The starting design is a 63-residue minibinder against an integral membrane protein from Scalindua, of which the sequence here may be a single domain.

Target: MSENSMTNLTTDVEIKGTIKFEKVMNVDGKFEGELIADNGELIVGKTGIVKANIKVKNATIEGRLDGNIEAAEKVELKQNAQLLGDLQAKTLIIEEGVVFVGNCNVNPDGTKTEKQNVENQNIKVIKNI

Starting design: SIPAYLDLQITLRDPDGDSAVFNVTAIVEPGEEDESVNDLLYRIIRYLIERFERLKAARRARN

Co-folded model of the target and the binder:
């Protein structure tokens, strides 16, 4: 499909915070924070610069990621991608020119971890968006 | 589970040193949400860029 994401004229855009999504998300710009999708897919495009903790089902990295990535199934590092940090997945595919520095745990055993204590209700509607 | 949402601080800067910070919070209800949080975010950013340009123009007009 055609160009997506923000058009970068002369304004520098920095996004920080948390995004929880359901299906597919493309990041072609700067993002810092958390990206969460229990059954979703994250794509960090070639111009993407992400500094974040990521918890998704599948991830495809074409740009730069600094942080931890936990994928329930697959991580694909495309040509010339850069990953600094820890990675966990059942399947890892690495193309040519990838720079990966950090710990990698590619293990299909699916060892279960303890559940977390969750009790948050931070629902806000600030604008009419 | 928690529905899809955005809890963001978006900073816009230009080469002249002007800047603005916008706080964006949005919650998408399950089953009635827009298909693409990505498209929603893109539209928000373009809107904020337009707001940023208008703020700069208005400030200069008051001089």
């Amino acid at each position: 499909m055609s160009e997506n994401s923000m058009t970068n004229l002369t304004t520098d855009v920095e996004i920080k915070g948390t995004i929880k999504f359901e299906k597919v998300m493309n990041v072609d710009g700067k993002f810092e924070g958390e990206l969460i999708a229990d059954n979703g897919e994250l794509i960090v495009g070639k111009t993407g610069i992400v500094k974040a903790n990521i918890k998704v089902k599948n991830a495809t990295i074409e740009g730069r990621l600094d942080g931890n990535i936990e994928a329930a199934e697959k991580v694909e590092l495309k040509q010339n991608a850069q990953l600094l940090g820890d990675l966990q997945a059942k399947t890892l595919i690495i193309e040519e020119g990838v720079v990966f520095v950090g710990n990698c745990n590619v293990n299909p055993d699916g060892t279960k971890t303890e559940k977390q204590n969750v009790e948050n209700q931070n629902i806000k509607v600030i604008k009419n968006i | 589970s928690i529905p899809a949402y955005l809890d963001l601080q978006i900073t816009l800067r230009d080469p002249d040193g002007d800047s603005a910070v916008f706080n964006v919070t949005a919650i998408v209800e399950p089953g009635e949400e827009d298909e693409s949080v990505n498209d929603l975010l893109y539209r928000i950013i373009r809107y904020l860029i337009e707001r940023f340009e208008r703020l700069k123009a208005a400030r200069r007009a008051r001089n």

All structures and binding changes here are computed predictions, not laboratory measurements. Target residues are always identified as such; all others belong to the binder.

The binder's first strand runs antiparallel to the target's edge: Tyr5, Asp7, Gln9, Thr11 and Arg13 pair through backbone hydrogen bonds with target Lys20, Thr18, Lys16, Glu14 and Asp12, respectively. Between them, Leu6, Leu8, Ile10 and Leu12 cover a largely hydrophobic stripe running from target Ile19 to Thr11. The helix adds contacts through Val37, Leu41, Ile45 and Phe52. This design is the first template, and any variant that improves on the template replaces it.

## Trial 1: Ile2Tyr

Ile2, in the N-terminal loop, rests against target Lys20 and hydrogen-bonds to it through the backbone. The substitution is expected to reduce affinity. Tyrosine keeps the packing but loses the hydrogen bond, perhaps because its larger ring shifts the loop.

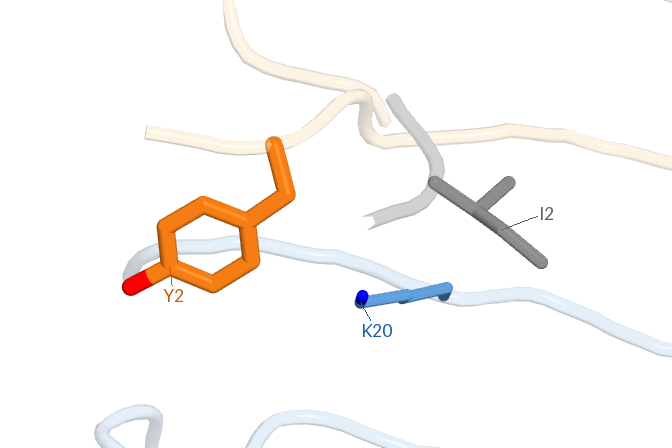
Ile2Tyr beside target Lys20, with the old binder overlaid on the new pose, the old side chain gray, the new one orange and the target blue. Dashes in these pictures mark polar contacts in a single prediction; the text follows the consensus of the predictions, so the two can differ.

## Trial 2: Gln9Asn and Arg13Tyr

Gln9 and Arg13 pair with the backbone of target Lys16 and Asp12. With both replaced, the modelled interface deteriorates. The pairing survives and Tyr13 lies against target Asp12 and Glu14, but Pro15 and Ile45 lose their contacts. Removing a positive charge near two acidic residues may contribute, though neither substitution is tested alone.

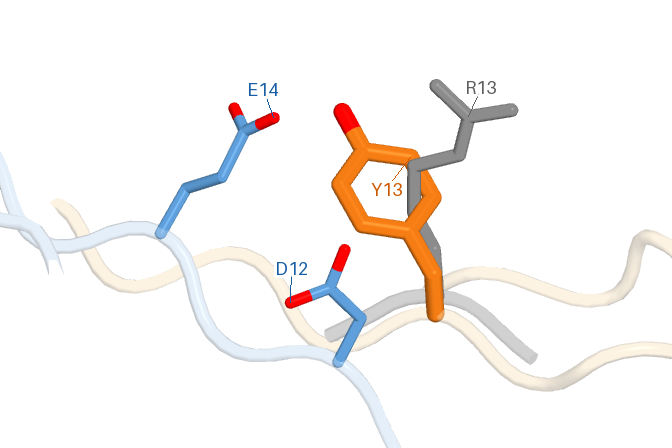
Arg13Tyr with target Asp12 and Glu14.

## Trial 3: Ile2Asn, Ile10Trp and Ile44Met

Ile2 touches target Lys20, Ile10 sits on target Ile15, and Ile44 has no consistent partner. The modelled interface deteriorates sharply, and the binder can no longer be placed reliably. Tryptophan may be too bulky for the stripe, but the other substitutions could share the blame.

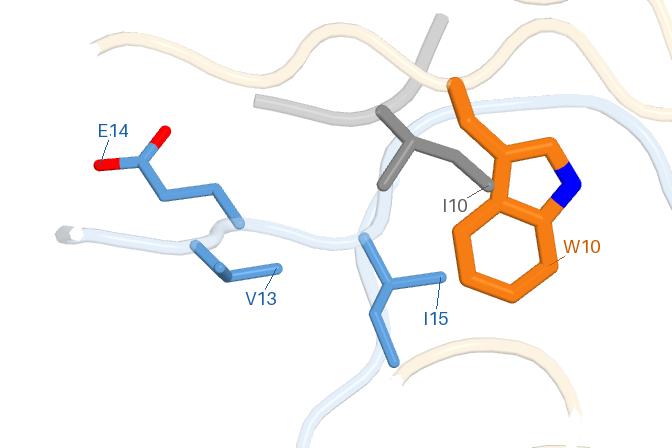
Ile10Trp with target Val13, Glu14 and Ile15.

## Trial 4: Pro3Gly

Pro3 begins the first strand and only grazes target Lys20. Glycine here is expected to enhance affinity and is carried forward. It brushes target Lys20, Phe21 and Glu22, while Ile45 loses contact with target Ile15. Unlike proline, glycine has a flexible backbone and an amide hydrogen, which may help the strand follow the target's edge.

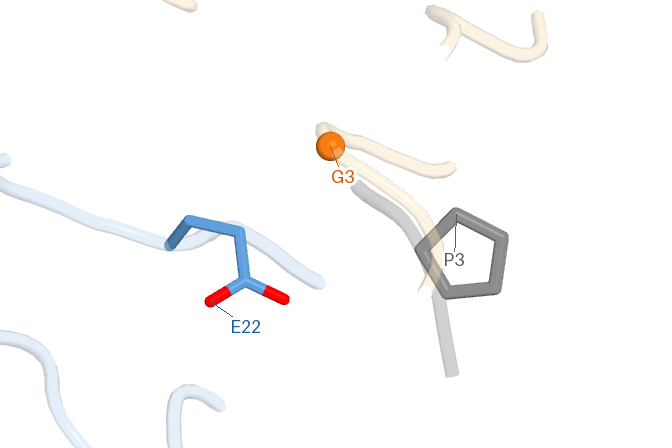
Pro3Gly near target Glu22, with the old binder overlaid on the new pose.

## Trial 5: Tyr42Leu

Tyr42, on the helix, makes no lasting contact with the target in this template. The modelled interface deteriorates with leucine. The new residue finds no partner either, so the contacts do not explain the result.

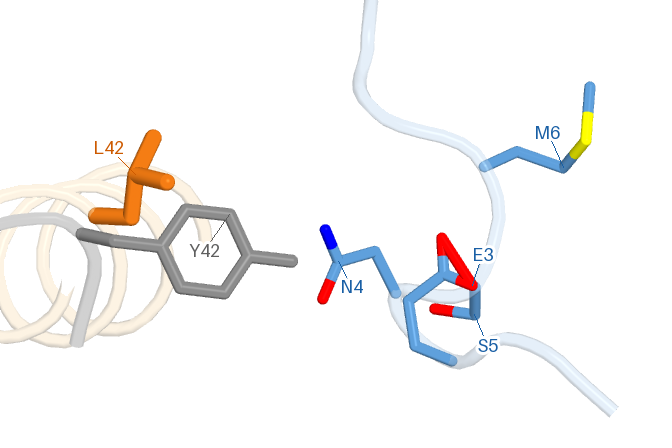
Tyr42Leu with target Glu3, Asn4, Ser5 and Met6.

## Trial 6: Pro15Glu, Asp18Glu and Gly31Asp

Pro15, in a loop, leans on target Thr10; Asp18 in the second strand and Gly31 in the following loop have no regular target contact. Predicted affinity is about the same, and the template stays. Glu15 still meets target Thr10 and the other two positions remain unengaged, consistent with the small effect.

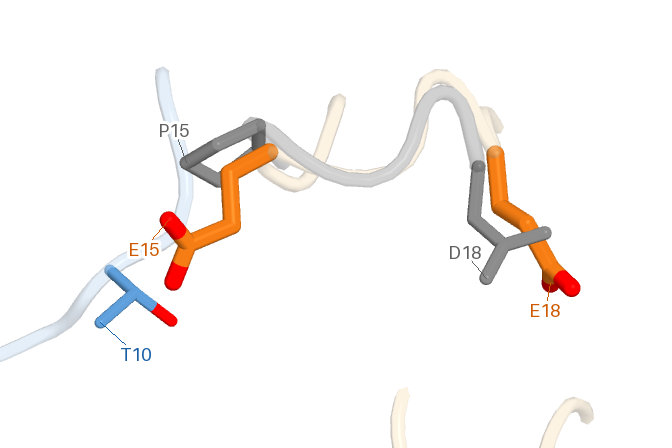
Pro15Glu and Asp18Glu with target Thr10.

## Trial 7: Ala4Ile, Pro15Glu and Glu33Leu

Ala4 lightly touches target Lys20 and Phe21, Pro15 meets target Thr10, and the loop residue Glu33 forms a salt bridge with target Lys23. The modelled interface improves, and all three substitutions enter the template. Ile4 skims target Lys20 and Glu15 keeps the existing contact, but the salt bridge disappears and Asn38 leaves target Met25. These contacts offer no clear explanation, and no single substitution can be credited.

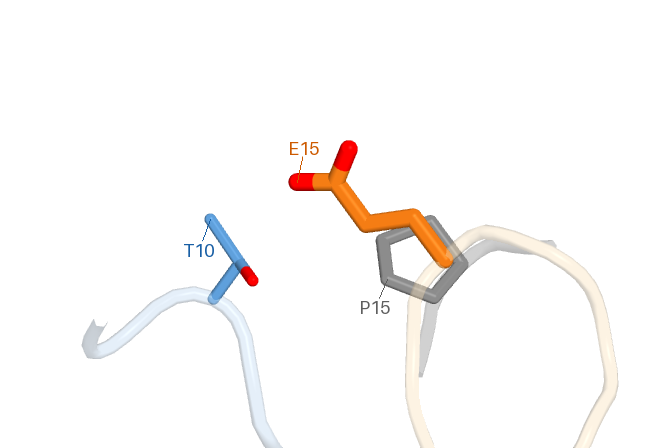
Pro15Glu beside target Thr10.

## Trial 8: Pro30Glu and Gly31Asp

In the loop before the helix, Pro30 just reaches target Glu22, while Gly31 has no stable contact. The pair is expected to enhance affinity and is kept. Glu30 lies near target Glu22, normally an unfavorable meeting of like charges, but Leu33 now packs against that same residue. A rearranged loop may outweigh the repulsion.

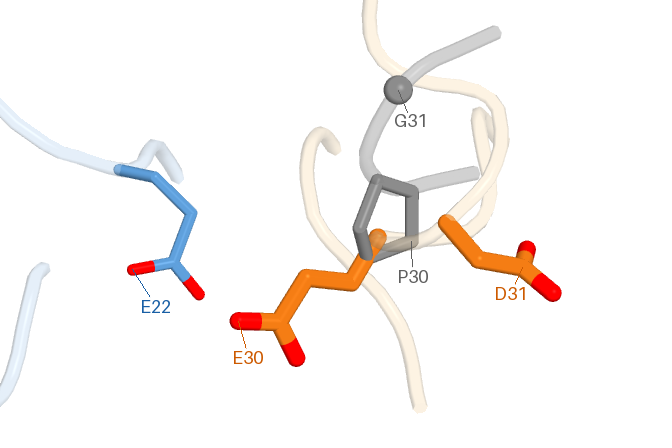
Pro30Glu and Gly31Asp with target Glu22.

## Trial 9: Gln9Glu, Asp16Glu and Glu29Pro

Gln9 pairs with target Lys16, whereas Asp16 and Glu29 make no persistent contact. The modelled interface is about as good as before, so none is adopted. Glu9 preserves the pairing, as one would expect of a backbone interaction, although Tyr5 stops packing against target Lys20.

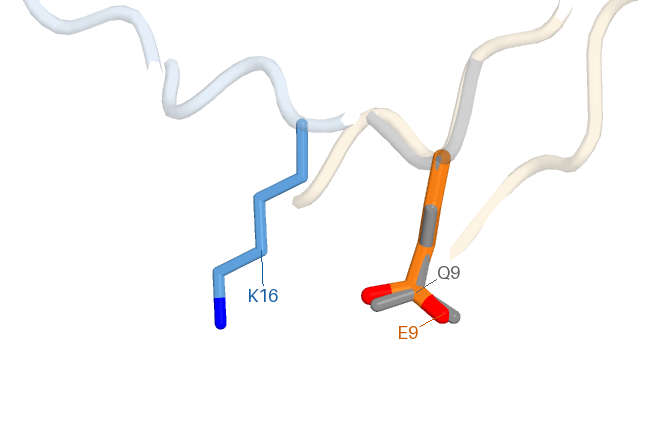
Gln9Glu beside target Lys16.

## Trial 10: Asp7Val, Ile10Ser and Ile45Leu

Asp7 pairs with target Thr18, while Ile10 and Ile45 cover target Ile15 and Val13, respectively. These substitutions are expected to reduce affinity greatly, and no dependable binding arrangement emerges. Small, polar serine probably leaves the hydrophobic stripe poorly covered, though its effect is not isolated.

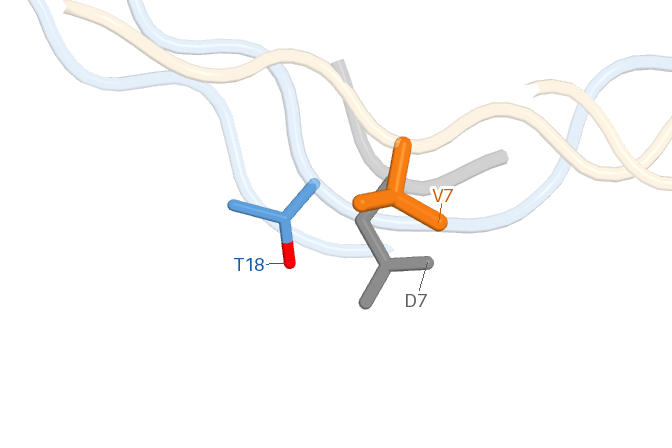
Asp7Val near target Thr18, with the variant overlaid on the template's pose.

## Trial 11: Tyr42Phe

In the current template, Tyr42 touches target Met1. Removing its hydroxyl leaves predicted affinity essentially unchanged, and tyrosine stays. Phe42 does not hold that contact, which suggests it is dispensable. Given the earlier result with leucine, an aromatic ring may matter here for another reason.

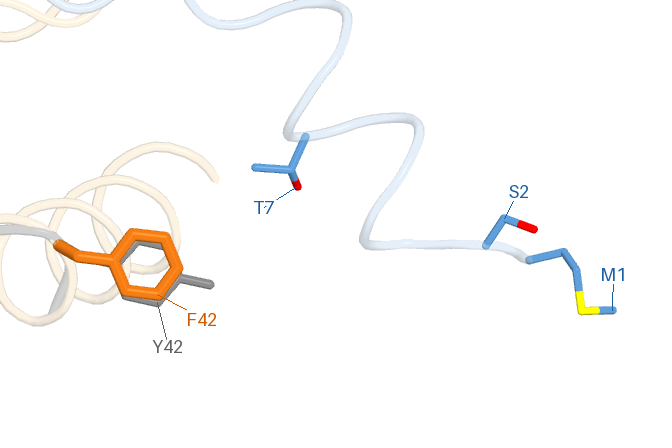
Tyr42Phe with target Met1, Ser2 and Thr7.

## Trial 12: Ile4Leu and Leu6Val

Ile4 grazes target Lys20, and Leu6 rests on target Ile19. The modelled interface deteriorates markedly. Leu4 reaches target Phe21 and Val6 still touches target Ile19, but Leu33 parts from target Glu22. The shorter valine may fit less snugly, though the contacts hardly account for so large a loss.

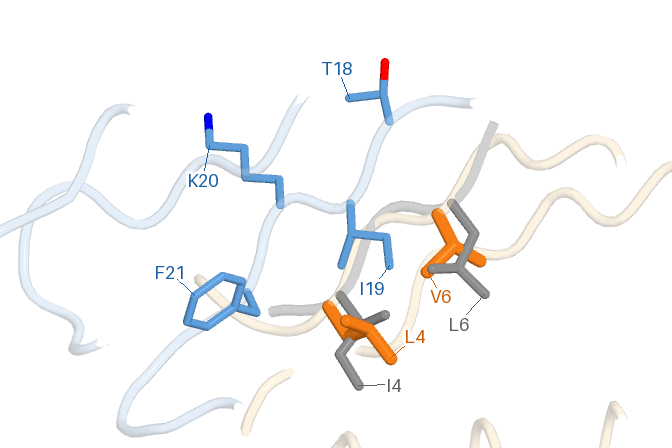
Leu6Val and Ile4Leu with target Thr18, Ile19, Lys20 and Phe21.

## Trial 13: Leu8Asn and Ile10Thr

Leu8 spans target Ile15, Gly17 and Ile19, with Ile10 also on target Ile15. A large reduction in affinity is expected, and the binder's position becomes uncertain. Both new side chains are polar and would probably shed water here without gaining hydrogen bonds in return.

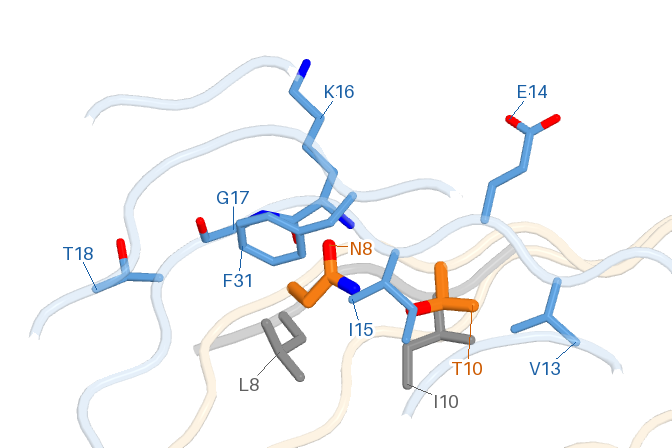
Leu8Asn and Ile10Thr overlaid on the template's pose, with target Val13 through Thr18 and Phe31.

## Trial 14: Val37Ile

Val37, on the helix, contacts target Phe21 and Met25. Predicted affinity holds roughly level, and valine is retained. Isoleucine keeps both contacts and also reaches target Ile19, so the site seems to accept an extra carbon without rewarding it.

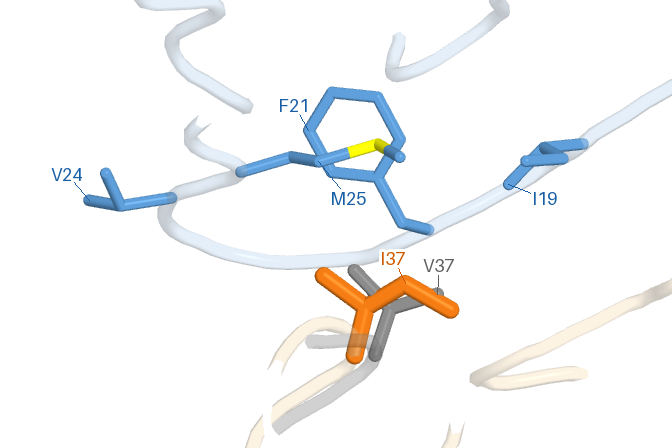
Val37Ile with target Ile19, Phe21, Val24 and Met25.

## Trial 15: Leu8Glu

Leu8 lies at the middle of the strand, over target Ile15, Gly17 and Ile19. The modelled interface deteriorates severely, leaving no trustworthy placement. This single substitution isolates position 8, where burying a carboxylate against nonpolar residues is the likely cost.

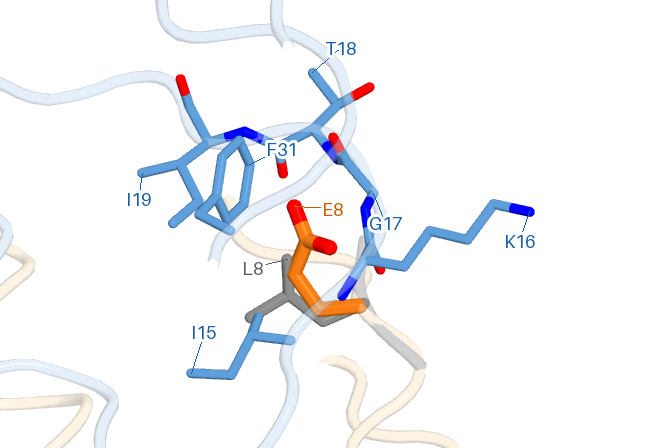
Leu8Glu overlaid on the template's pose, with target Ile15 through Ile19 and Phe31.

## Trial 16: Asn38His

From the helix, Asn38 packs against target Asn26 and hydrogen-bonds to its backbone. Histidine is expected to reduce affinity substantially. It makes only glancing contact and loses the hydrogen bond, probably because its ring cannot reproduce the geometry of the smaller amide.

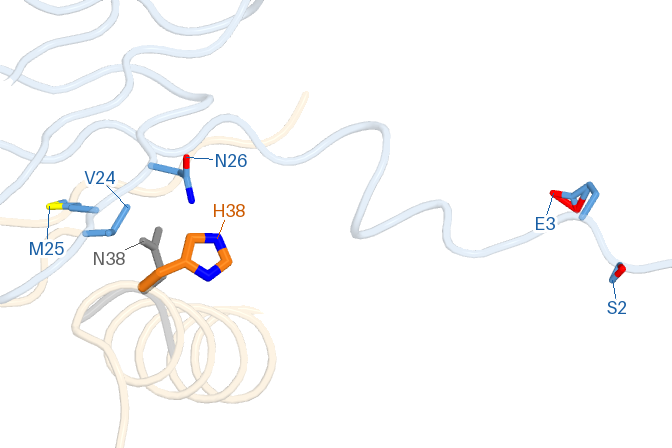
Asn38His with target Ser2, Glu3, Val24, Met25 and Asn26.

## Trial 17: Leu12Glu

Leu12 covers target Thr11 and Val13 at one end of the stripe. With glutamate, the modelled interface deteriorates greatly, and the prediction cannot settle on a bound position. As at position 8, a charge appears to be a poor replacement for hydrophobic packing.

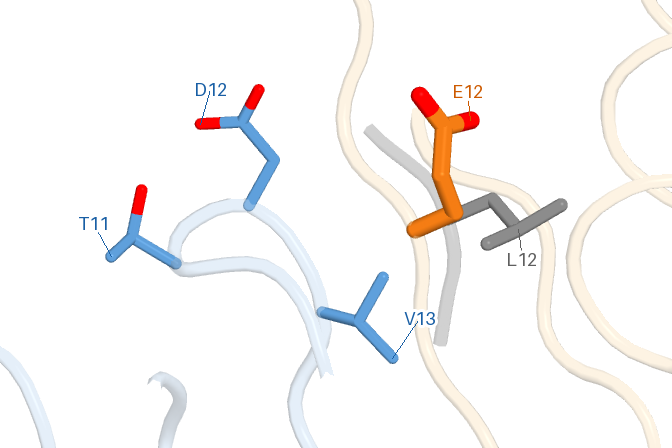
Leu12Glu with target Thr11, Asp12 and Val13.

## Trial 18: Leu8Val, Leu12Ala and Ile49Tyr

Leu8 and Leu12 both sit on the stripe, while Ile49 on the helix has no sustained target contact. The combination is expected to reduce affinity. Val8 keeps leucine's partners and adds target Lys16, Tyr49 meets target Val13, and Tyr42 gains target Leu9. However, Ala12 loses its contacts and Phe52 leaves target Thr11. Thinner packing at that end may outweigh the additions.

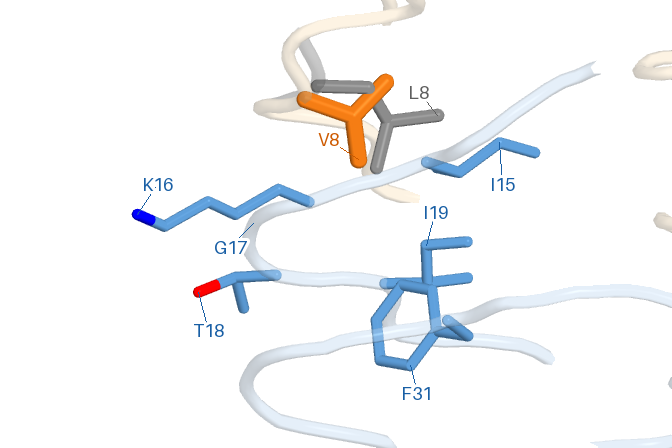
Leu8Val with target Ile15 through Ile19 and Phe31.

## The final design and what the target favors

The best design is the template from trial 8, carrying Pro3Gly, Ala4Ile, Pro15Glu, Pro30Glu, Gly31Asp and Glu33Leu.

Final design: SIGIYLDLQITLRDEDGDSAVFNVTAIVEEDELDESVNDLLYRIIRYLIERFERLKAARRARN

Its modelled interface is confidently placed and much improved over the start. Gly3 extends the backbone pairing to target Glu22, Leu33 packs against that residue, and Asn38 bonds to the backbone of target Asn26.

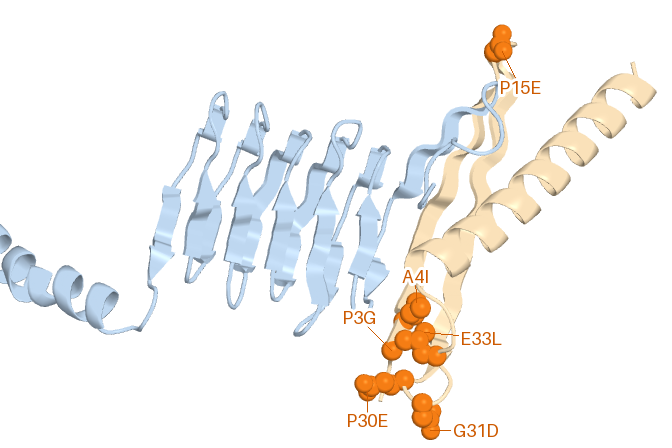
The final complex, with the target pale blue, the binder pale orange and side chains that differ from the start as orange spheres.

The predictions favor a binder strand paired along target Asp12 to Glu22, with leucine- or isoleucine-sized side chains at positions 6, 8, 10 and 12 covering the hydrophobic stripe. The evidence is most direct at 8 and 12, since 6 and 10 change only alongside other positions. On the helix, they favor asparagine over histidine at 38, valine or isoleucine at 37, and an aromatic ring over leucine at 42.

The predicted gains come from the margins: glycine in place of proline at 3, and grouped substitutions that include the loop before the helix. At position 2, isoleucine is preferred to tyrosine. Above all, the predictions argue against acidic residues on the stripe, and suggest avoiding polar, much smaller or much bulkier side chains there too.